# Substitutions in a designed minibinder against an OB-fold domain-containing protein

The target was an OB-fold domain-containing protein from Pseudomonadota.

Target sequence: MTDELISKAPPDELFELATDAWTEPYWNAAREHRLVMPRCTDCGKAREIGAPFCHHCQSQGIEWVQASGKAKIYSYTVVRFALIEAMKECVPYVPAVIQLDDFQDNKLISNVVGVALSDITIGSSVELIWHDRADGVSLPRFTLSKNKKD

Starting binder sequence: GFYAIVYFDDPDEPPIIFKARKVERLDDGSLRVIVAPDDDDEPVIFDIHLPADVPDRTVARFALLGPMTLSVVRNR

All structures and outcomes below were computed, each outcome by comparing modelled interfaces; none was measured.

## H49I and T69P

The first trial combined H49I, in the binder's fifth strand, with T69P, in its seventh. The pair was predicted to be a non-event for binding, so the starting sequence remained the working design. That design had no reliably modelled position on the target, so the earlier roles of His49 and Thr69 are unknown. In the variant, Ile49 paired backbone to backbone with the target's Tyr76 and rested against Tyr76 and Ile122, while Pro69 held no lasting contact. Isoleucine suits such a hydrophobic patch, but the contacts do not explain why this brought no gain.

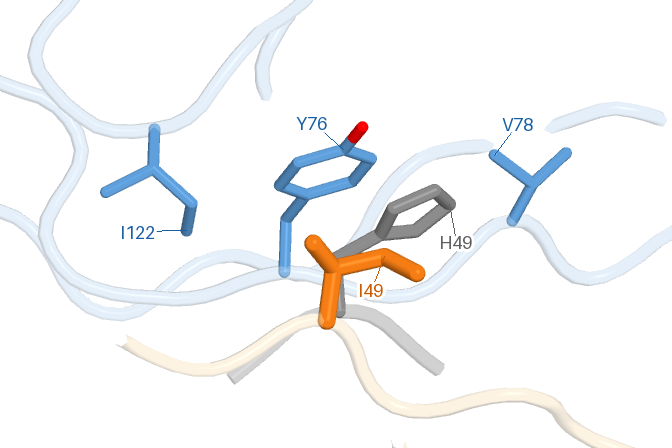
Close-up of H49I, with the old side chain in gray, the new one in orange and the target's Tyr76, Val78 and Ile122 in blue. Throughout, dashed lines are the polar contacts of just the one model drawn; a bond that most other predictions lack is treated as absent in the text.

## F18Y and R74N

This trial paired F18Y, in the second strand, with R74N, near the end of the seventh. For these substitutions, predicted binding to the target was steady, and the working design was kept. Neither the old nor the new residues could be placed dependably against the target. Tyrosine keeps the aromatic ring of phenylalanine and adds a hydroxyl, while asparagine removes arginine's positive charge. With no trustworthy interface to inspect, the effect of either change cannot be explained.

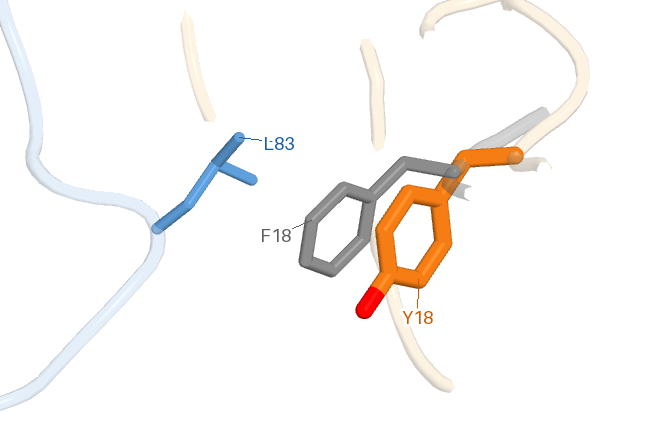
Close-up of F18Y, with the target's Leu83 drawn.

## D47Y and L70Y

Here D47Y, in the fifth strand, was combined with L70Y, in the seventh. The changes left the binder an equally good one by prediction, and the working design stood. The original contacts of Asp47 and Leu70 were unknown. Tyr47 lightly brushed the target's Tyr76, Thr77 and Val78, and Tyr70 made similarly slight contact with Val79. The new rings brought aromatic surface to the target, but such thin contact probably added little.

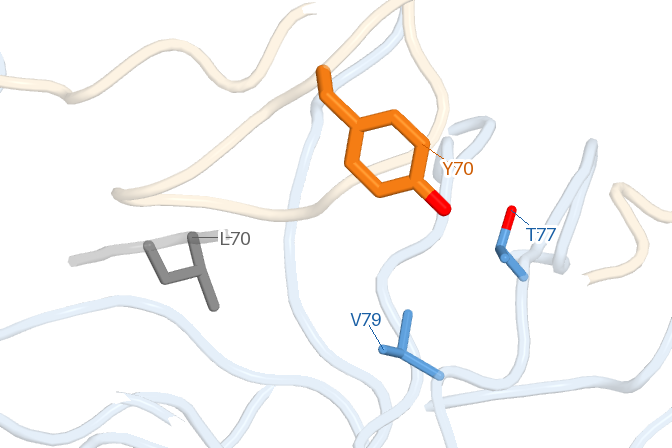
Close-up of L70Y, with the old binder laid onto the new pose and the target's Thr77 and Val79 drawn.

## F18H and E42Q

The next trial tested F18H, in the second strand, with E42Q, in the loop before the fifth. Together they probably made no difference to predicted binding, and neither was carried forward. The earlier residues had no dependable placement. His18 only grazed the target's Leu83, and Gln42 found no lasting partner. Histidine is more polar than phenylalanine, so a hydrophobic leucine was probably a poor match for it.

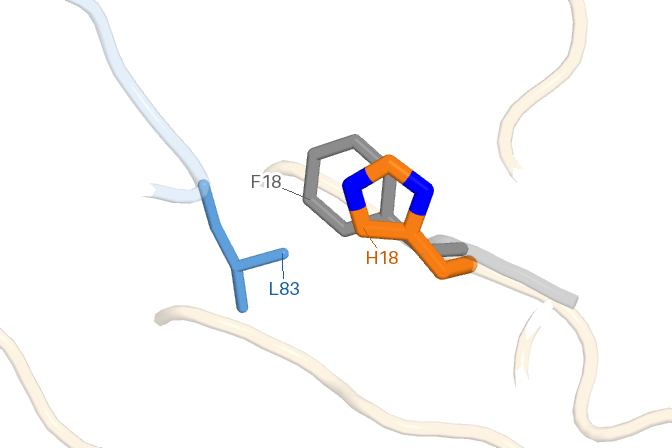
Close-up of F18H, with the target's Leu83 drawn.

## P43I and V72R

P43I, in the loop leading into the fifth strand, was tried with V72R, in the seventh. Predicted as a non-event for binding, the pair did not replace the working design. Contacts of the original Pro43 and Val72 could not be assigned. Ile43 settled on no part of the target, and Arg72 made only slight contact with the target's Ala18. Alanine offers no opposite charge to arginine, which may be why the new positive charge brought no benefit.

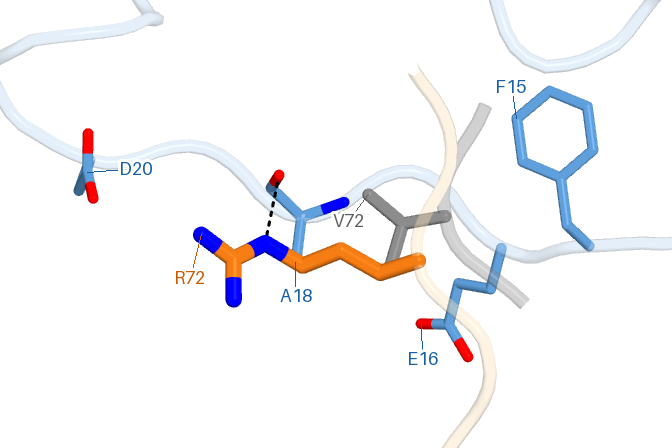
Close-up of V72R, with the target's Phe15, Glu16, Ala18 and Asp20 drawn.

## L65Y and G66A

This trial changed neighbors: L65Y, at the end of the sixth strand, and G66A, in the loop that follows. For the pair, predicted binding was steady, and the working design was again retained. Neither version gave a trustworthy arrangement at these positions. Tyrosine is larger and more polar than leucine, and alanine adds a small methyl group to glycine, but no reliable contact shows what either did.

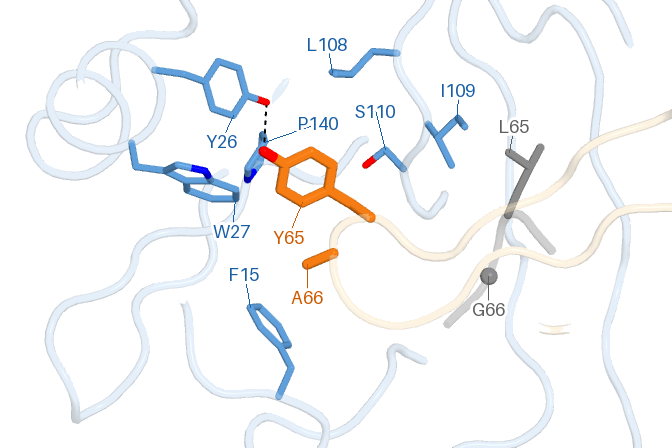
Close-up of L65Y and G66A, with the old binder laid onto the new pose and the target's Phe15, Tyr26, Trp27, Leu108, Ile109, Ser110 and Pro140 drawn.

## P43L and D47E

P43L, in the loop before the fifth strand, was combined with D47E, within that strand. The substitutions left the binder a far stronger one by prediction, and both were carried into the working design. The interface could now be modelled with confidence. Leu43 rested against the target's Phe81, a hydrophobic match. Glu47 paired backbone to backbone with Val78 and formed a salt bridge with Arg80, joining opposite charges. These contacts plausibly contributed to the gain, but the trial does not divide it between the two changes. Aspartate is also acidic, so charge alone does not explain the advantage of glutamate.

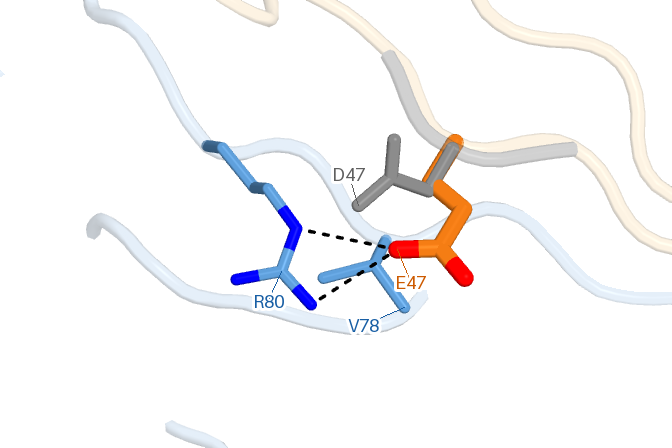
Close-up of D47E, with the target's Val78 and Arg80 drawn.

## R61Y and G66I

Against the new working design, R61Y, in the sixth strand, was tried with G66I, in the loop after it. This pair probably impaired binding badly, according to the prediction, and was dropped. Arg61 had lightly touched the target's Val97 and Ile109, and Gly66 had done the same with Leu14 and Phe15. In the variant, neither new residue could be placed with confidence. Such slight original contacts do not explain so large a loss, and the responsible substitution cannot be identified.

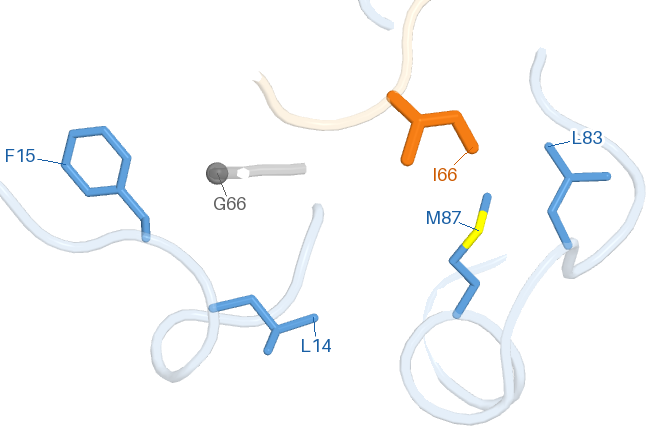
Close-up of G66I, with the variant laid onto the earlier design's pose and the target's Leu14, Phe15, Leu83 and Met87 drawn.

## L43F and I48A

This trial joined L43F, in the loop, to I48A, in the fifth strand. The pair was predicted to be a severe loss for binding, and the working design stayed as it was. Phe43 kept Leu43's contact with the target's Phe81. Ile48 had rested firmly against Thr77, whereas Ala48 only skimmed Tyr76 and Thr77. Elsewhere, the binder's Val6 gained contact with Leu83 as Ile45 lost it. Alanine's smaller hydrophobic surface may have contributed to the loss, though L43F was not tested separately.

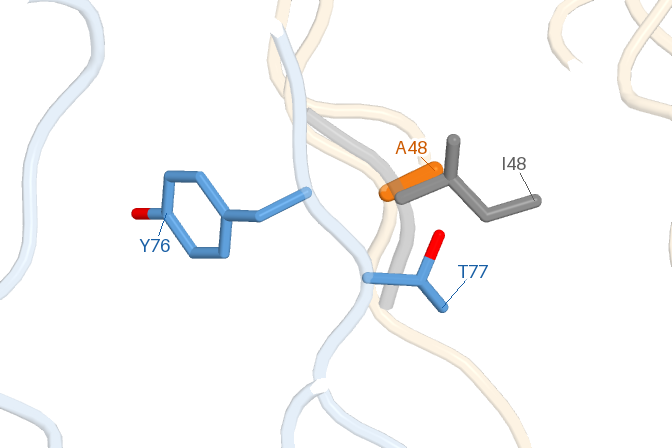
Close-up of I48A, with the target's Tyr76 and Thr77 drawn.

## F62A and L65P

F62A and L65P both altered the sixth strand. For them, predicted binding to the target was lower, and neither was adopted. Phe62 had lain across the target's Ser75, Tyr76, Thr77, Pro95, Ala96 and Val97; Ala62 retained only Pro95. Pro65 kept Leu65's contacts with Pro10, Leu14 and Met87, exchanging Pro11 and Ile84 for Tyr93. Leu64 also lost its backbone hydrogen bond to Tyr93. The loss of phenylalanine's broad aromatic surface is a likely contributor, but the pair leaves the effect of L65P unresolved.

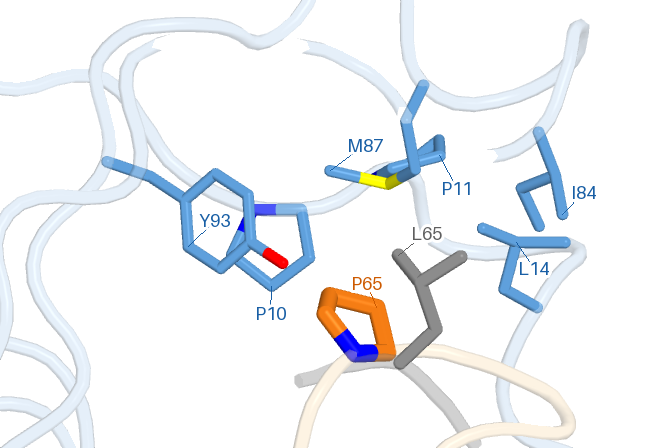
Close-up of L65P, with the target's Pro10, Pro11, Leu14, Ile84, Met87 and Tyr93 drawn.

## E47D and L65A

This trial combined E47D, in the fifth strand, with L65A, in the sixth. The changes left the binder a far weaker one by prediction, and the working design was unchanged. Asp47 preserved both the backbone pairing with Val78 and the salt bridge with Arg80. Ala65 kept only Met87 from Leu65's former set of Pro10, Pro11, Leu14, Ile84 and Met87. Contacts from Ser30, Val44 and Phe62 also weakened. The binder's Arg32 moved near the target's Arg80, where like charges may have added to the penalty. Neither substitution can be blamed alone.

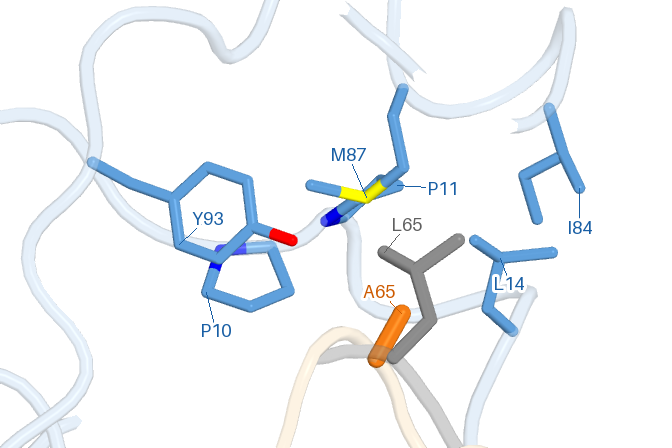
Close-up of L65A, with the target's Pro10, Pro11, Leu14, Ile84, Met87 and Tyr93 drawn.

## F46L and L64V

F46L, in the fifth strand, was paired with L64V, in the sixth. Together they probably impaired predicted binding, and the working design was kept. Leu46 still met the target's Thr77 and Val79 but lost Phe46's contact with Leu83. Val64 rested on Ile109 without the backbone hydrogen bond to Tyr93 seen with Leu64. Phe62 also withdrew from Ser75, Tyr76 and Thr77. Reduced hydrophobic and aromatic contact may explain part of the loss, but the separate effects are unknown.

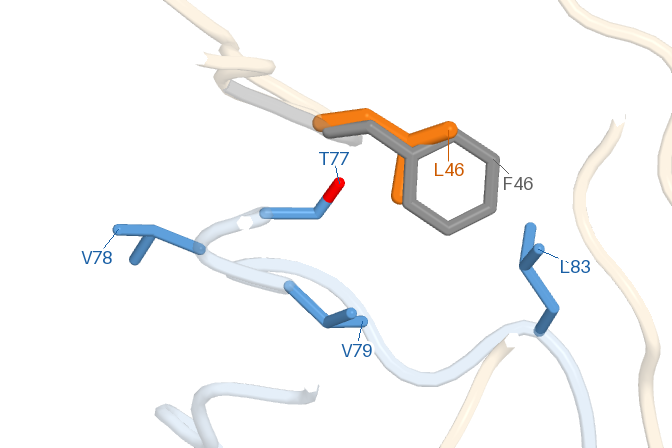
Close-up of F46L, with the target's Thr77, Val78, Val79 and Leu83 drawn.

## A60I and L65G

A60I and L65G were introduced together in the sixth strand. The pair was predicted to be a plain gain for binding, and both changes entered the working design. Ala60 had lightly touched the target's Ser75; Ile60 lightly reached Tyr74, Ser75 and Val97. Gly65 gave up most of Leu65's contact, keeping slight touches on Pro10 and Met87. Elsewhere, Val6 met Leu83, Pro67 met Ile84, and His49 gained a backbone hydrogen bond to Ser75. These additions may have outweighed the leucine's lost hydrophobic surface, though the credit cannot be divided.

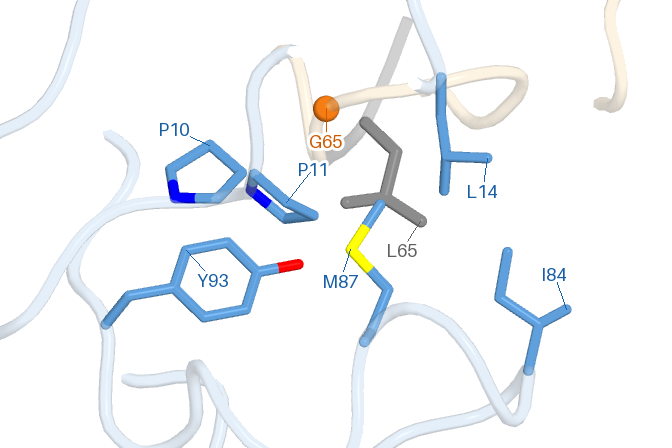
Close-up of L65G, with the target's Pro10, Pro11, Leu14, Ile84, Met87 and Tyr93 drawn.

## F62A and L64V

Against the updated working design, F62A was tried with L64V, also in the sixth strand. For this pair, predicted binding was far lower, and neither change was retained. Ala62 again kept only Pro95 from Phe62's broad contact with Ser75, Tyr76, Thr77, Pro95, Ala96 and Val97. Val64 preserved the backbone hydrogen bond to Tyr93. Phe8 gained contact with Ile84, but Phe46 lost Leu83 and His49 lost its backbone bond to Ser75. The missing aromatic surface at position 62 is a plausible contributor, not an isolated cause.

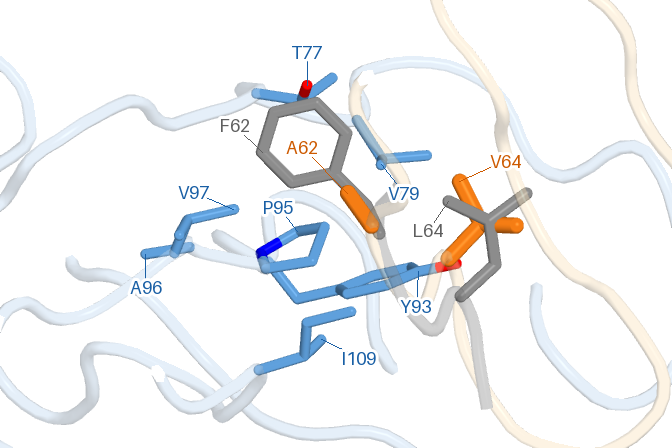
Close-up of F62A and L64V, with the target's Thr77, Val79, Tyr93, Pro95, Ala96, Val97 and Ile109 drawn.

## I16L and G66P

I16L, in the second strand, was tested with G66P, in the loop after the sixth. The substitutions left the binder an equally good one by prediction, so the working design did not change. Ile16 had no lasting target contact, while Leu16 lightly touched Leu83. Gly66 had grazed Leu14, Phe15 and Met87; Pro66 met Leu14 and Phe15 more firmly. Phe46 lost Leu83, however, and Pro67 lost Leu14. The hydrophobic gains and losses may have offset one another.

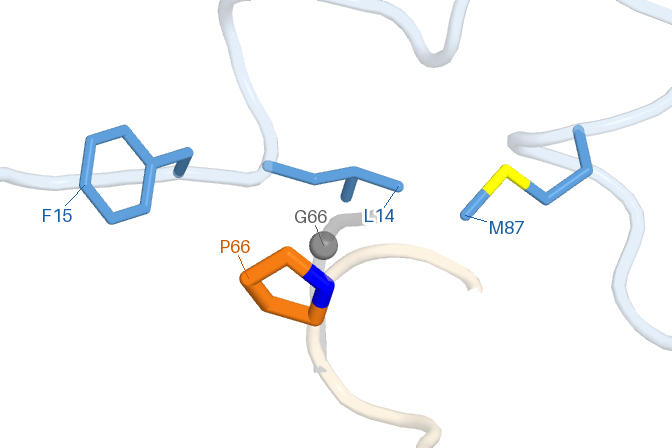
Close-up of G66P with I16L also present, with the target's Leu14, Phe15 and Met87 drawn.

## F18Y and G66P

This trial joined F18Y, in the second strand, to G66P, in the following loop region after the sixth. Together they probably made no difference to predicted binding, and the working design was kept. Both Phe18 and Tyr18 made only slight contact with Leu83, so the added hydroxyl found no evident use. Pro66 again strengthened contact with Leu14 and Phe15, while Phe46 lost Leu83 and Pro67 lost Leu14. As before, those changes may have balanced.

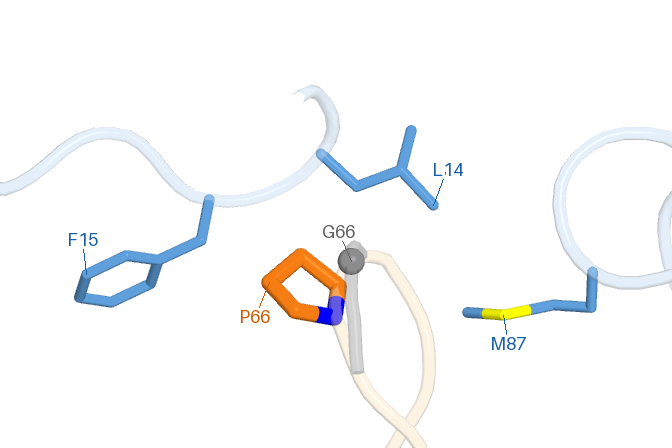
Close-up of G66P with F18Y also present, with the target's Leu14, Phe15 and Met87 drawn.

## F8A and L64F

F8A, in the first strand, was combined with L64F, in the sixth. The pair was predicted to be a severe loss for binding, and the working design was retained. Phe8 had lightly touched Ile84; Ala8 reached nothing lasting. Phe64 gained contact with Val79 and Pro95 but gave up Leu64's backbone hydrogen bond to Tyr93. Ile45 also lost Leu83, and Met68 lost Met87. The larger aromatic side chain may have disturbed neighboring contacts, but F8A remains a possible contributor.

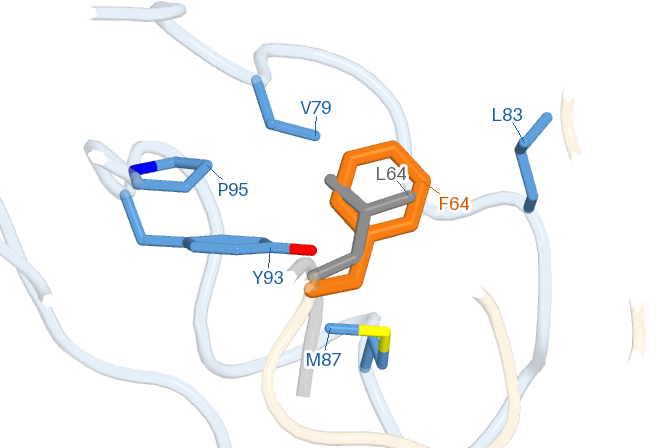
Close-up of L64F, with the target's Val79, Leu83, Met87, Tyr93 and Pro95 drawn.

## The final design

The best design carried P43L, D47E, A60I and L65G, and its predicted binding was far stronger than that of the starting sequence.

Final binder sequence: GFYAIVYFDDPDEPPIIFKARKVERLDDGSLRVIVAPDDDDELVIFEIHLPADVPDRTVIRFALGGPMTLSVVRNR

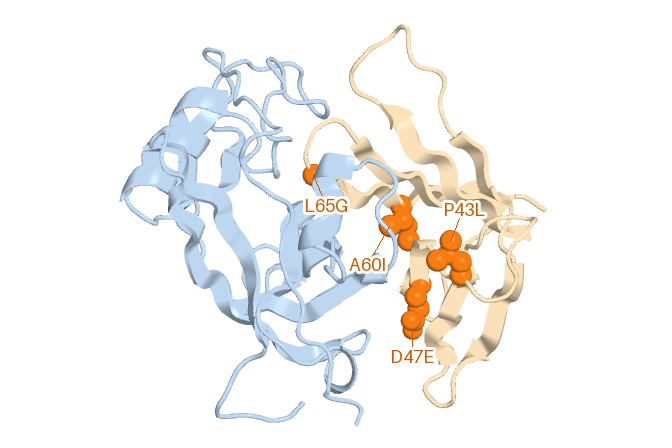
The whole final complex, with the target in pale blue, the binder in pale orange and the side chains that differ from the start as orange spheres.

## What this target favors in a binder

The predictions favor a fifth binder strand running alongside the target's Tyr76 to Arg80. Its backbone pairs through Ile45, Glu47 and His49. Hydrophobic side chains suit positions 43, 45, 46 and 48, where they meet Phe81, Leu83, Thr77 and Val79. An acidic residue at 47 complements Arg80. Aspartate can form the same salt bridge, but glutamate belongs to the best design. Bringing another positive charge near Arg80 is best avoided.

In the sixth strand, a large aromatic residue at 62 is favored for the surface from Ser75 to Thr77 and Pro95 to Val97. Alanine there appeared only in weakened pairs. Leucine at 64 is the safest choice seen, with its backbone bonded to Tyr93; valine and phenylalanine each occurred in losing combinations. Ile60 and Gly65 worked as a pair. Alanine and proline at 65 accompanied losses, but neither was tested alone.

Around the edge, Pro67 and Met68 supply hydrophobic contact to Leu14, Ile84 and Met87. Position 66 tolerated proline, while isoleucine there came with a severe loss alongside R61Y. Position 18 offered little leverage, since its variants made slight contact at most and changed little. The predictions therefore favor preserving the strand pairing, the Arg80 salt bridge and the broad hydrophobic surface before adjusting the periphery.